Engineer: The target is 8-oxo-dGTP diphosphatase from a Planctomycetota bacterium. What site does our 87-residue minibinder face?

Target sequence: MTAPGISPDSPGGRPHAEVVAGALVRDGACLLCQRPGGSNMAGHWEFPGGKVKEGETLEEALRRELEEELGIEVSVGERLSTLEYSYPHLDITLHLFRCGEFEGEPRELYHTAITWLAPAEIDRASLVPSNLPFLDILPRSGEDIPSERP

Starting binder: QEEEVEFILELLSDEEKEELKKLKKEFADFVEESDDDDDFDEILGFADKIVLQLREHINNYSEVLEGNGFEVSFAVALKVLNAILAQ

Analyst: The site spans strands, loops and a helix. The target's Y85, Y87, P88 and P129 offer a largely nonpolar surface, its A17 and V19 form a hydrophobic patch, and its R35, N40 and K51 supply polar groups. All the structures and outcomes here are model predictions, untested by experiment.

Engineer: Each edit is made on the best binder so far, the incumbent. We begin with L to E at position 52, where leucine rests against the target's M41.

Analyst: The modelled interaction gets stronger, and this becomes the incumbent. Glutamate keeps the M41 contact and also reaches the target's P129. That extra reach may explain the gain, since no salt bridge appears.

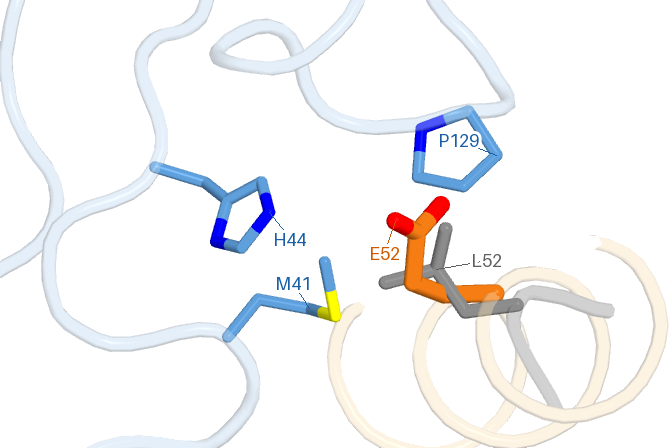
L to E at position 52, with the old side chain gray, the new one orange, and target residues M41, H44 and P129 blue. The close-ups each come from a single predicted structure, whose polar contacts are dashed; the discussion ignores those that don't recur across predictions.

Engineer: What about G to R at position 45? Glycine only grazes the target's R35, N40 and M41.

Analyst: The predicted interaction is far weaker, so glycine stays. Arginine contacts the target's R35, P36 and N40 and hydrogen-bonds to its Y110, but puts positive charge beside R35. Although binder D48 gains a salt bridge to R35, binder E42 loses its own. Repulsion and crowding are the likely causes.

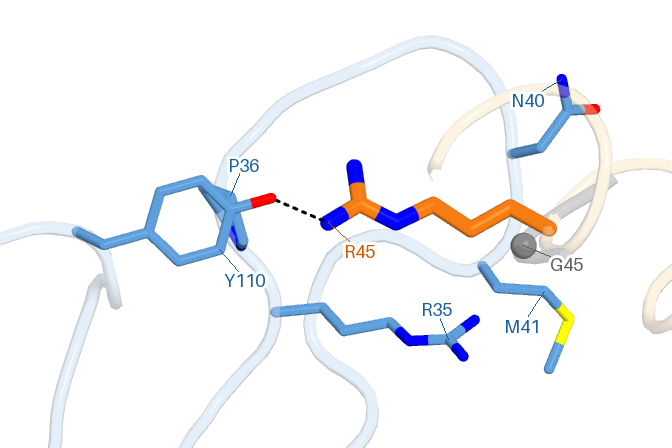
G to R at position 45, with target residues R35, P36, N40 and Y110.

Engineer: Next is E to H at position 42. Glutamate forms a salt bridge with the target's R35, touches S39 and hydrogen-bonds to N40.

Analyst: That greatly weakens the modelled interaction. Histidine retains the S39 contact and a backbone hydrogen bond to N40, but gives up the salt bridge and the other bonds to N40. It apparently cannot stand in for the carboxylate.

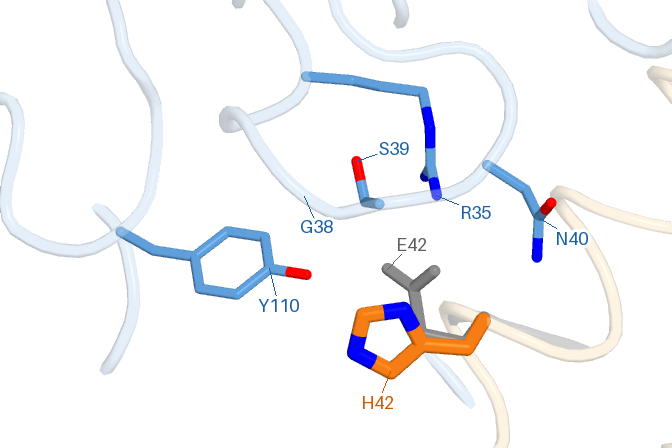
E to H at position 42, with target residues R35, S39 and N40.

Engineer: And L to F at position 78? Leucine lies along the target's Y85, S86 and Y87.

Analyst: The computed interaction gets weaker. Phenylalanine meets the same residues, but binder F74 loses the target's Y87 and binder L81 loses its P88, among other shifts. The larger ring may displace its neighbours on helix 4.

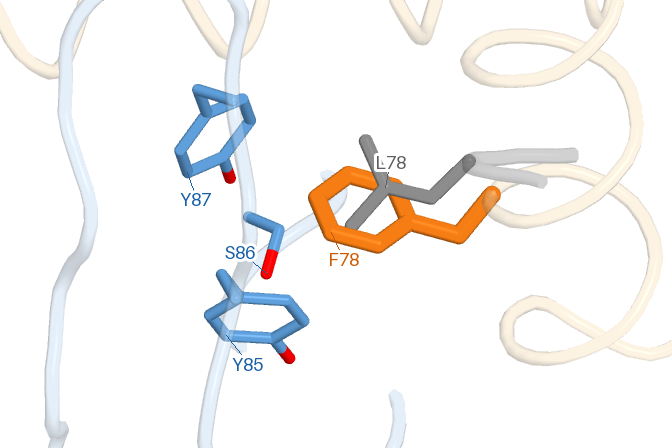
L to F at position 78, beside target residues Y85, S86 and Y87.

Engineer: This round tries E to T at position 42, again replacing the glutamate that engages the target's R35, S39 and N40.

Analyst: The modelled interaction comes out far weaker. Threonine keeps only a backbone hydrogen bond to N40, and binder D41 loses a hydrogen bond to the target's Y110. Together with histidine, this suggests that the position needs glutamate's charge and reach.

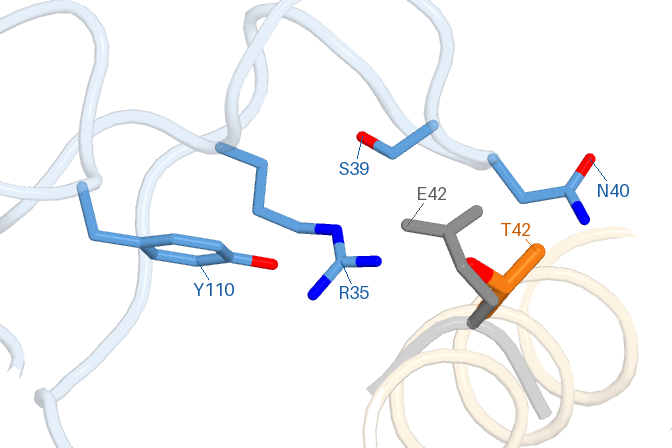
E to T at position 42, with target residues R35, S39, N40 and Y110.

Engineer: What does D to T at position 36 do? This loop aspartate has no lasting contact with the target.

Analyst: The predicted interaction is essentially unchanged, and the incumbent stays. Threonine just brushes the target's K51, so the position probably contributes little with either side chain.

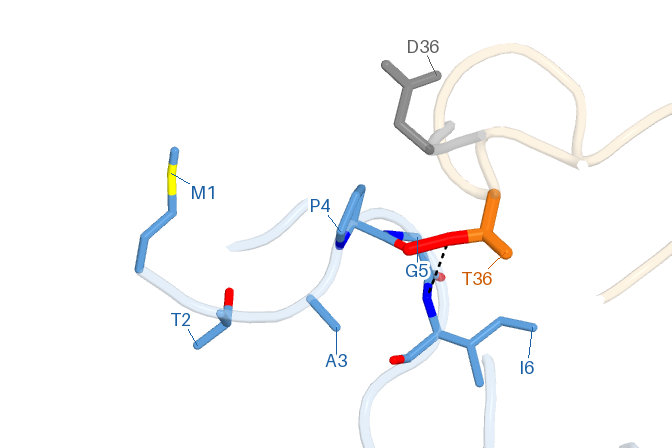
D to T at position 36, with target residues M1 through I6.

Engineer: Now F to L at position 40, in helix 3. The ring sits against the target's A17, V19, K51 and L90.

Analyst: The modelled interaction weakens sharply. Leucine reaches only A17 and K51, and binder V51 loses the target's P129. Being hydrophobic seems insufficient here, as the smaller side chain covers less of the patch.

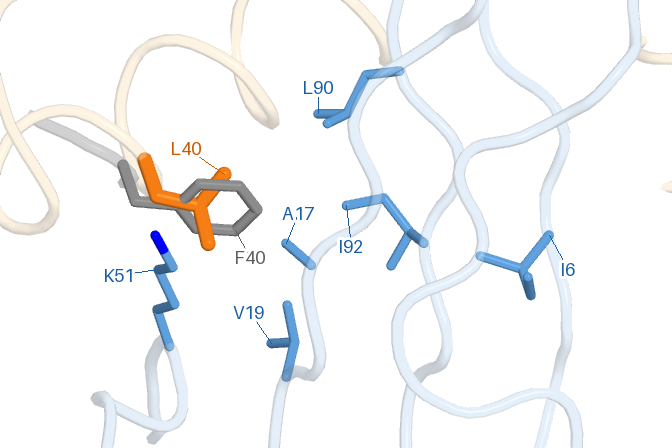
F to L at position 40, with target residues A17, V19, K51 and L90.

Engineer: How about F to Y at position 27, in helix 2? In the incumbent, phenylalanine touches the target's H89.

Analyst: The result is a weaker predicted interaction. Tyrosine contacts the target's P88 and H89 and hydrogen-bonds to the P88 backbone. Elsewhere, binder D41 loses its bond to target Y110, and binder D48 its bond to the backbone of target S130. Accommodating the hydroxyl may shift the binder at a net cost.

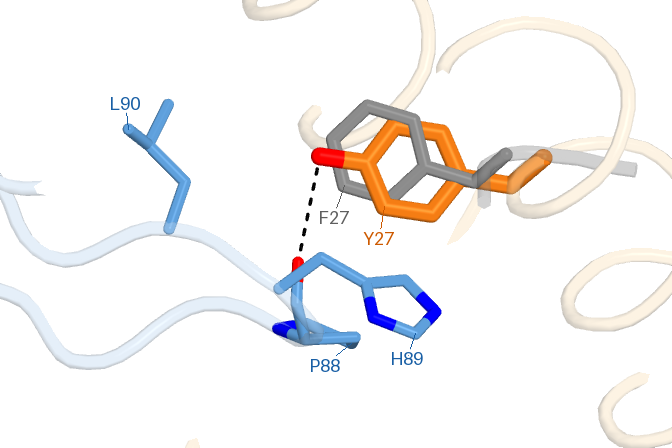
F to Y at position 27, with target residues P88, H89 and L90.

Engineer: Take E to Y at position 52. Glutamate lies against the target's M41 and P129.

Analyst: The computed interaction holds about level, so glutamate is kept. Tyrosine touches those residues and adds the target's H44 without evident benefit. Since a neutral ring does as well, negative charge probably doesn't explain glutamate's advantage over leucine.

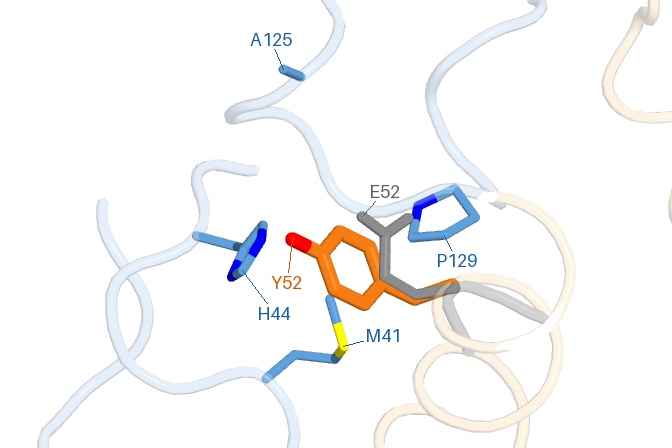
E to Y at position 52, with target residues M41, H44 and P129.

Engineer: Then comes K to I at position 24, where the helix 2 lysine leans on the target's H89.

Analyst: This strengthens the modelled interaction, and I24 joins E52 in the incumbent. Isoleucine settles against the target's P88 instead. Binder F40 gains target I92, and binder N82 gains target P88 and a hydrogen bond to R14, although binder E52 slips off P129 and binder F46 draws away from N40. A nonpolar side chain plausibly suits the proline ring, but the wider shifts may matter too.

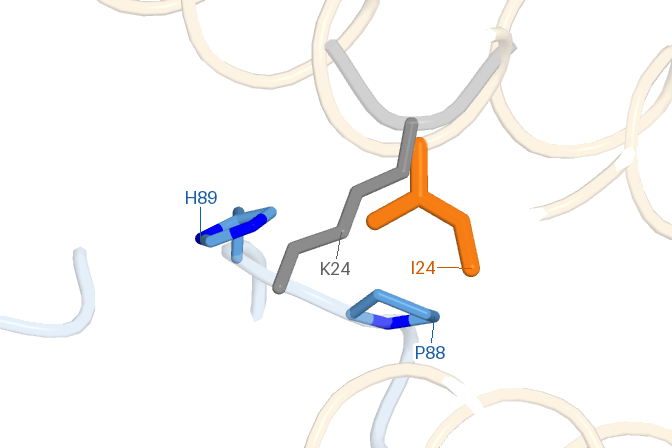
K to I at position 24, with target residues P88 and H89.

Engineer: What happens with L to V at position 78? Leucine now contacts the target's Y85 and Y87.

Analyst: The predicted interaction weakens. Valine touches only Y87, while binder N82 loses its bond to target R14 and binder L85 loses target P88. With valine seemingly too short and phenylalanine too bulky, leucine looks well sized.

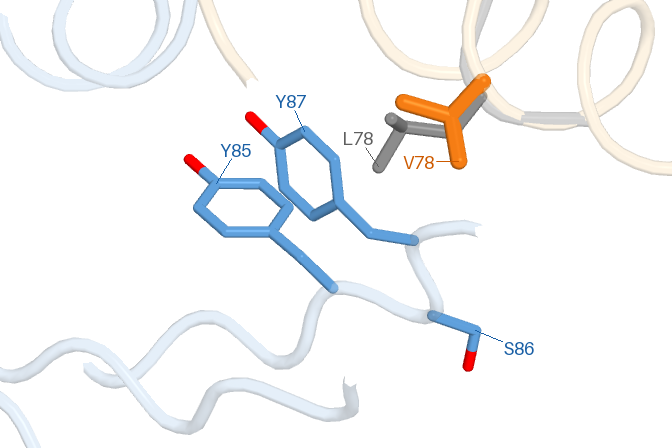
L to V at position 78, beside target residues Y85, S86 and Y87.

Engineer: And F to Y at position 46, where the ring only skims the target's N40?

Analyst: There is no appreciable change in the modelled interaction, and phenylalanine remains. Tyrosine makes fuller contact with N40, but that contact appears to be worth little.

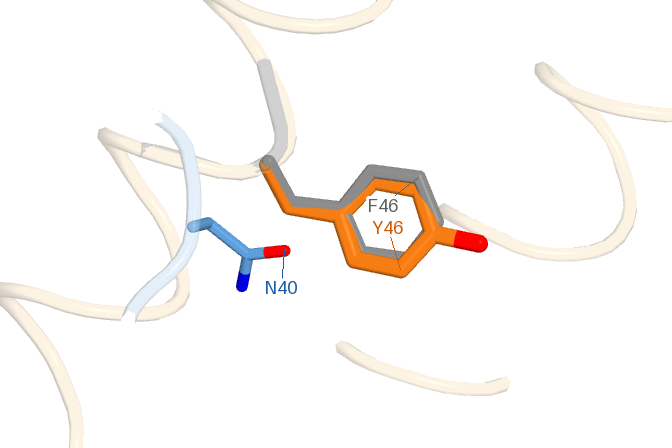
F to Y at position 46, with target residue N40.

Engineer: This round is A to W at position 47. Alanine sits against the target's Y87.

Analyst: The computed interaction becomes much weaker. Tryptophan touches the target's Y87 and P88, but binder D48 loses its hydrogen bond to Y87, and binder F27 loses target H89 and L90. The large ring probably wedges apart surfaces that a methyl group lets meet.

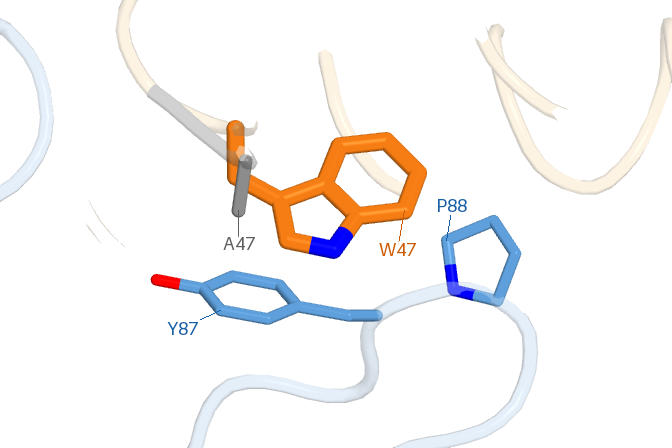
A to W at position 47, with target residues Y87 and P88.

Engineer: Consider D to P at position 41. Aspartate forms a salt bridge with the target's R35, touches and hydrogen-bonds to its Y110, and sits near its like-charged E46.

Analyst: The modelled interaction is far weaker. Proline hardly reaches R35 and loses Y110, and binder F40, K49 and N82 also shed contacts. Proline has neither a polar side chain nor a backbone NH, so lost hydrogen bonding is a likely cause, perhaps along with distortion of helix 3.

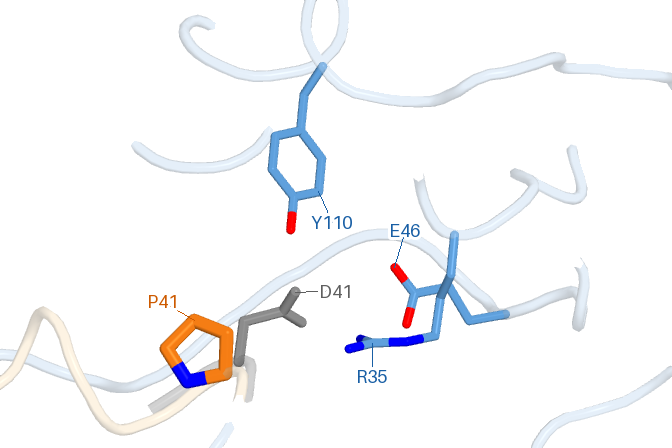
D to P at position 41, with target residues R35, E46 and Y110.

Engineer: What about D to E at position 41, starting from the same links to the target's R35 and Y110?

Analyst: The predicted interaction stays about the same, so aspartate is retained. Glutamate keeps the salt bridge and adds a backbone hydrogen bond to R35, but loses Y110 and lies near the target's acidic E46, E65 and E69. The gains and costs may cancel.

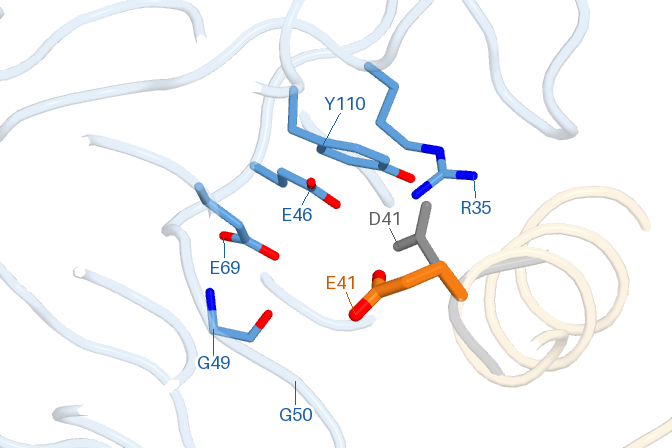
D to E at position 41, with target residues R35, E46, E69 and Y110.

Engineer: Next, F to Y at position 40. Phenylalanine currently covers the target's A17, V19, K51 and I92.

Analyst: A much weaker modelled interaction follows. Tyrosine keeps only A17 and K51. Binder L44 trades target Y87 for V19, and binder N82 loses its bond to target R14. A hydroxyl is probably unwelcome in this nonpolar patch, and like leucine, tyrosine fails to hold V19.

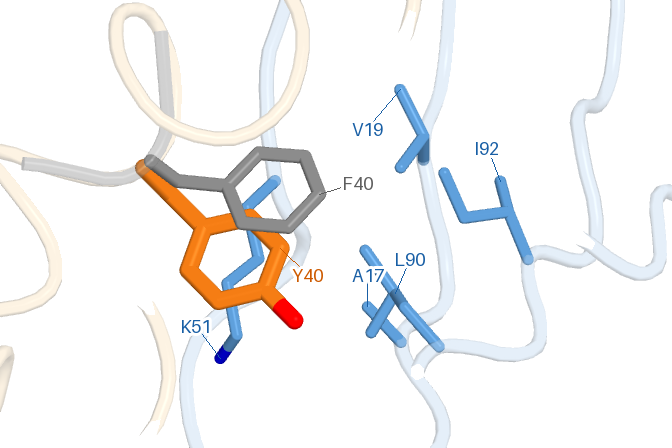
F to Y at position 40, with target residues A17, V19, K51 and I92.

Engineer: How does D to N at position 48 fare? Aspartate touches the target's M41, P129 and S130, and hydrogen-bonds to Y87 and to the side chain and backbone of S130.

Analyst: The computed interaction is little changed, and the incumbent stands. Asparagine preserves those hydrogen bonds and still rests on M41 and P129, suggesting that shape and hydrogen bonding matter more here than charge.

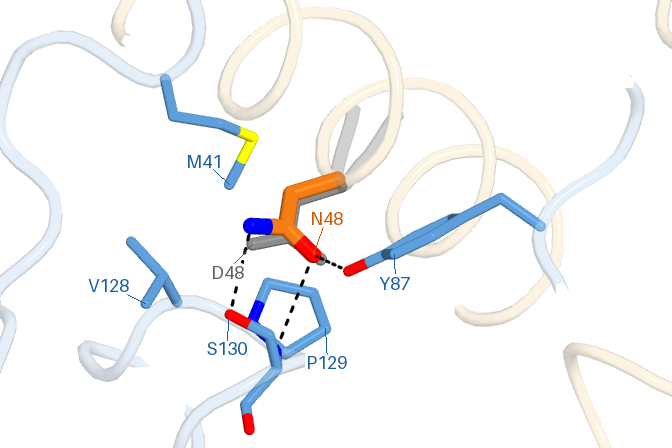
D to N at position 48, with target residues M41, Y87, P129 and S130.

Engineer: And D to S at position 41, replacing the aspartate that pairs with the target's R35 and bonds to its Y110?

Analyst: The modelled interaction is about as strong as before, so aspartate stays. Serine hydrogen-bonds to R35 and Y110, with no salt bridge and no like charge beside the target's E46. Set beside glutamate and proline, this suggests that a polar link to R35 matters, whether charged or not.

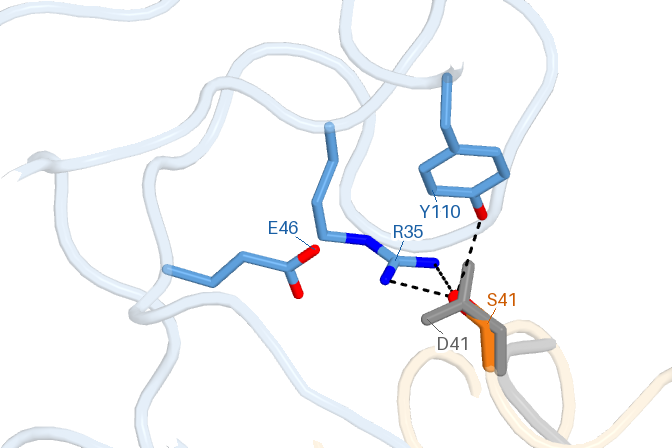
D to S at position 41, with target residues R35, E46 and Y110.

Engineer: Which design is best overall?

Analyst: The one carrying L to E at position 52 and K to I at position 24. Its modelled interaction is far stronger than the starting binder's, and its interface is predicted with confidence.

Final binder: QEEEVEFILELLSDEEKEELKKLIKEFADFVEESDDDDDFDEILGFADKIVEQLREHINNYSEVLEGNGFEVSFAVALKVLNAILAQ

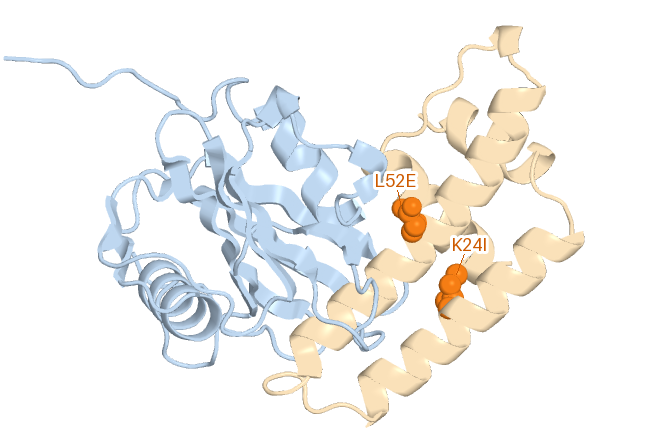
The whole final complex, with the target pale blue, the binder pale orange, and the side chains that differ from the start as orange spheres.

Engineer: So what does this target want from a binder?

Analyst: Along the binder's helix 3, the predictions favor phenylalanine at 40 over the target's A17 and V19, and glutamate at 42 against its R35 and N40. Position 41 accepts aspartate, glutamate or serine as a polar partner for R35. At 48, aspartate or asparagine supplies the hydrogen bonds to the target's Y87 and S130. Glycine at 45 and alanine at 47 seem to suit tight spaces, though only a large replacement is tried at each. At 52, glutamate is favored over leucine, and tyrosine does about as well as glutamate.

Against the target's stretch from Y85 to H89, the predictions favor well-fitted nonpolar binder residues: isoleucine at 24, phenylalanine at 27 and leucine at 78. Binder positions 36 and 46 tolerate the edits tried.

They disfavor a bulky positive residue beside the target's R35 and, in the binder, proline at 41, tryptophan at 47, loss of the carboxylate at 42, resizing at 40 or 78, and a hydroxyl on the ring at 27 or 40. A new contact appears to help only when it outweighs what the edit disturbs elsewhere.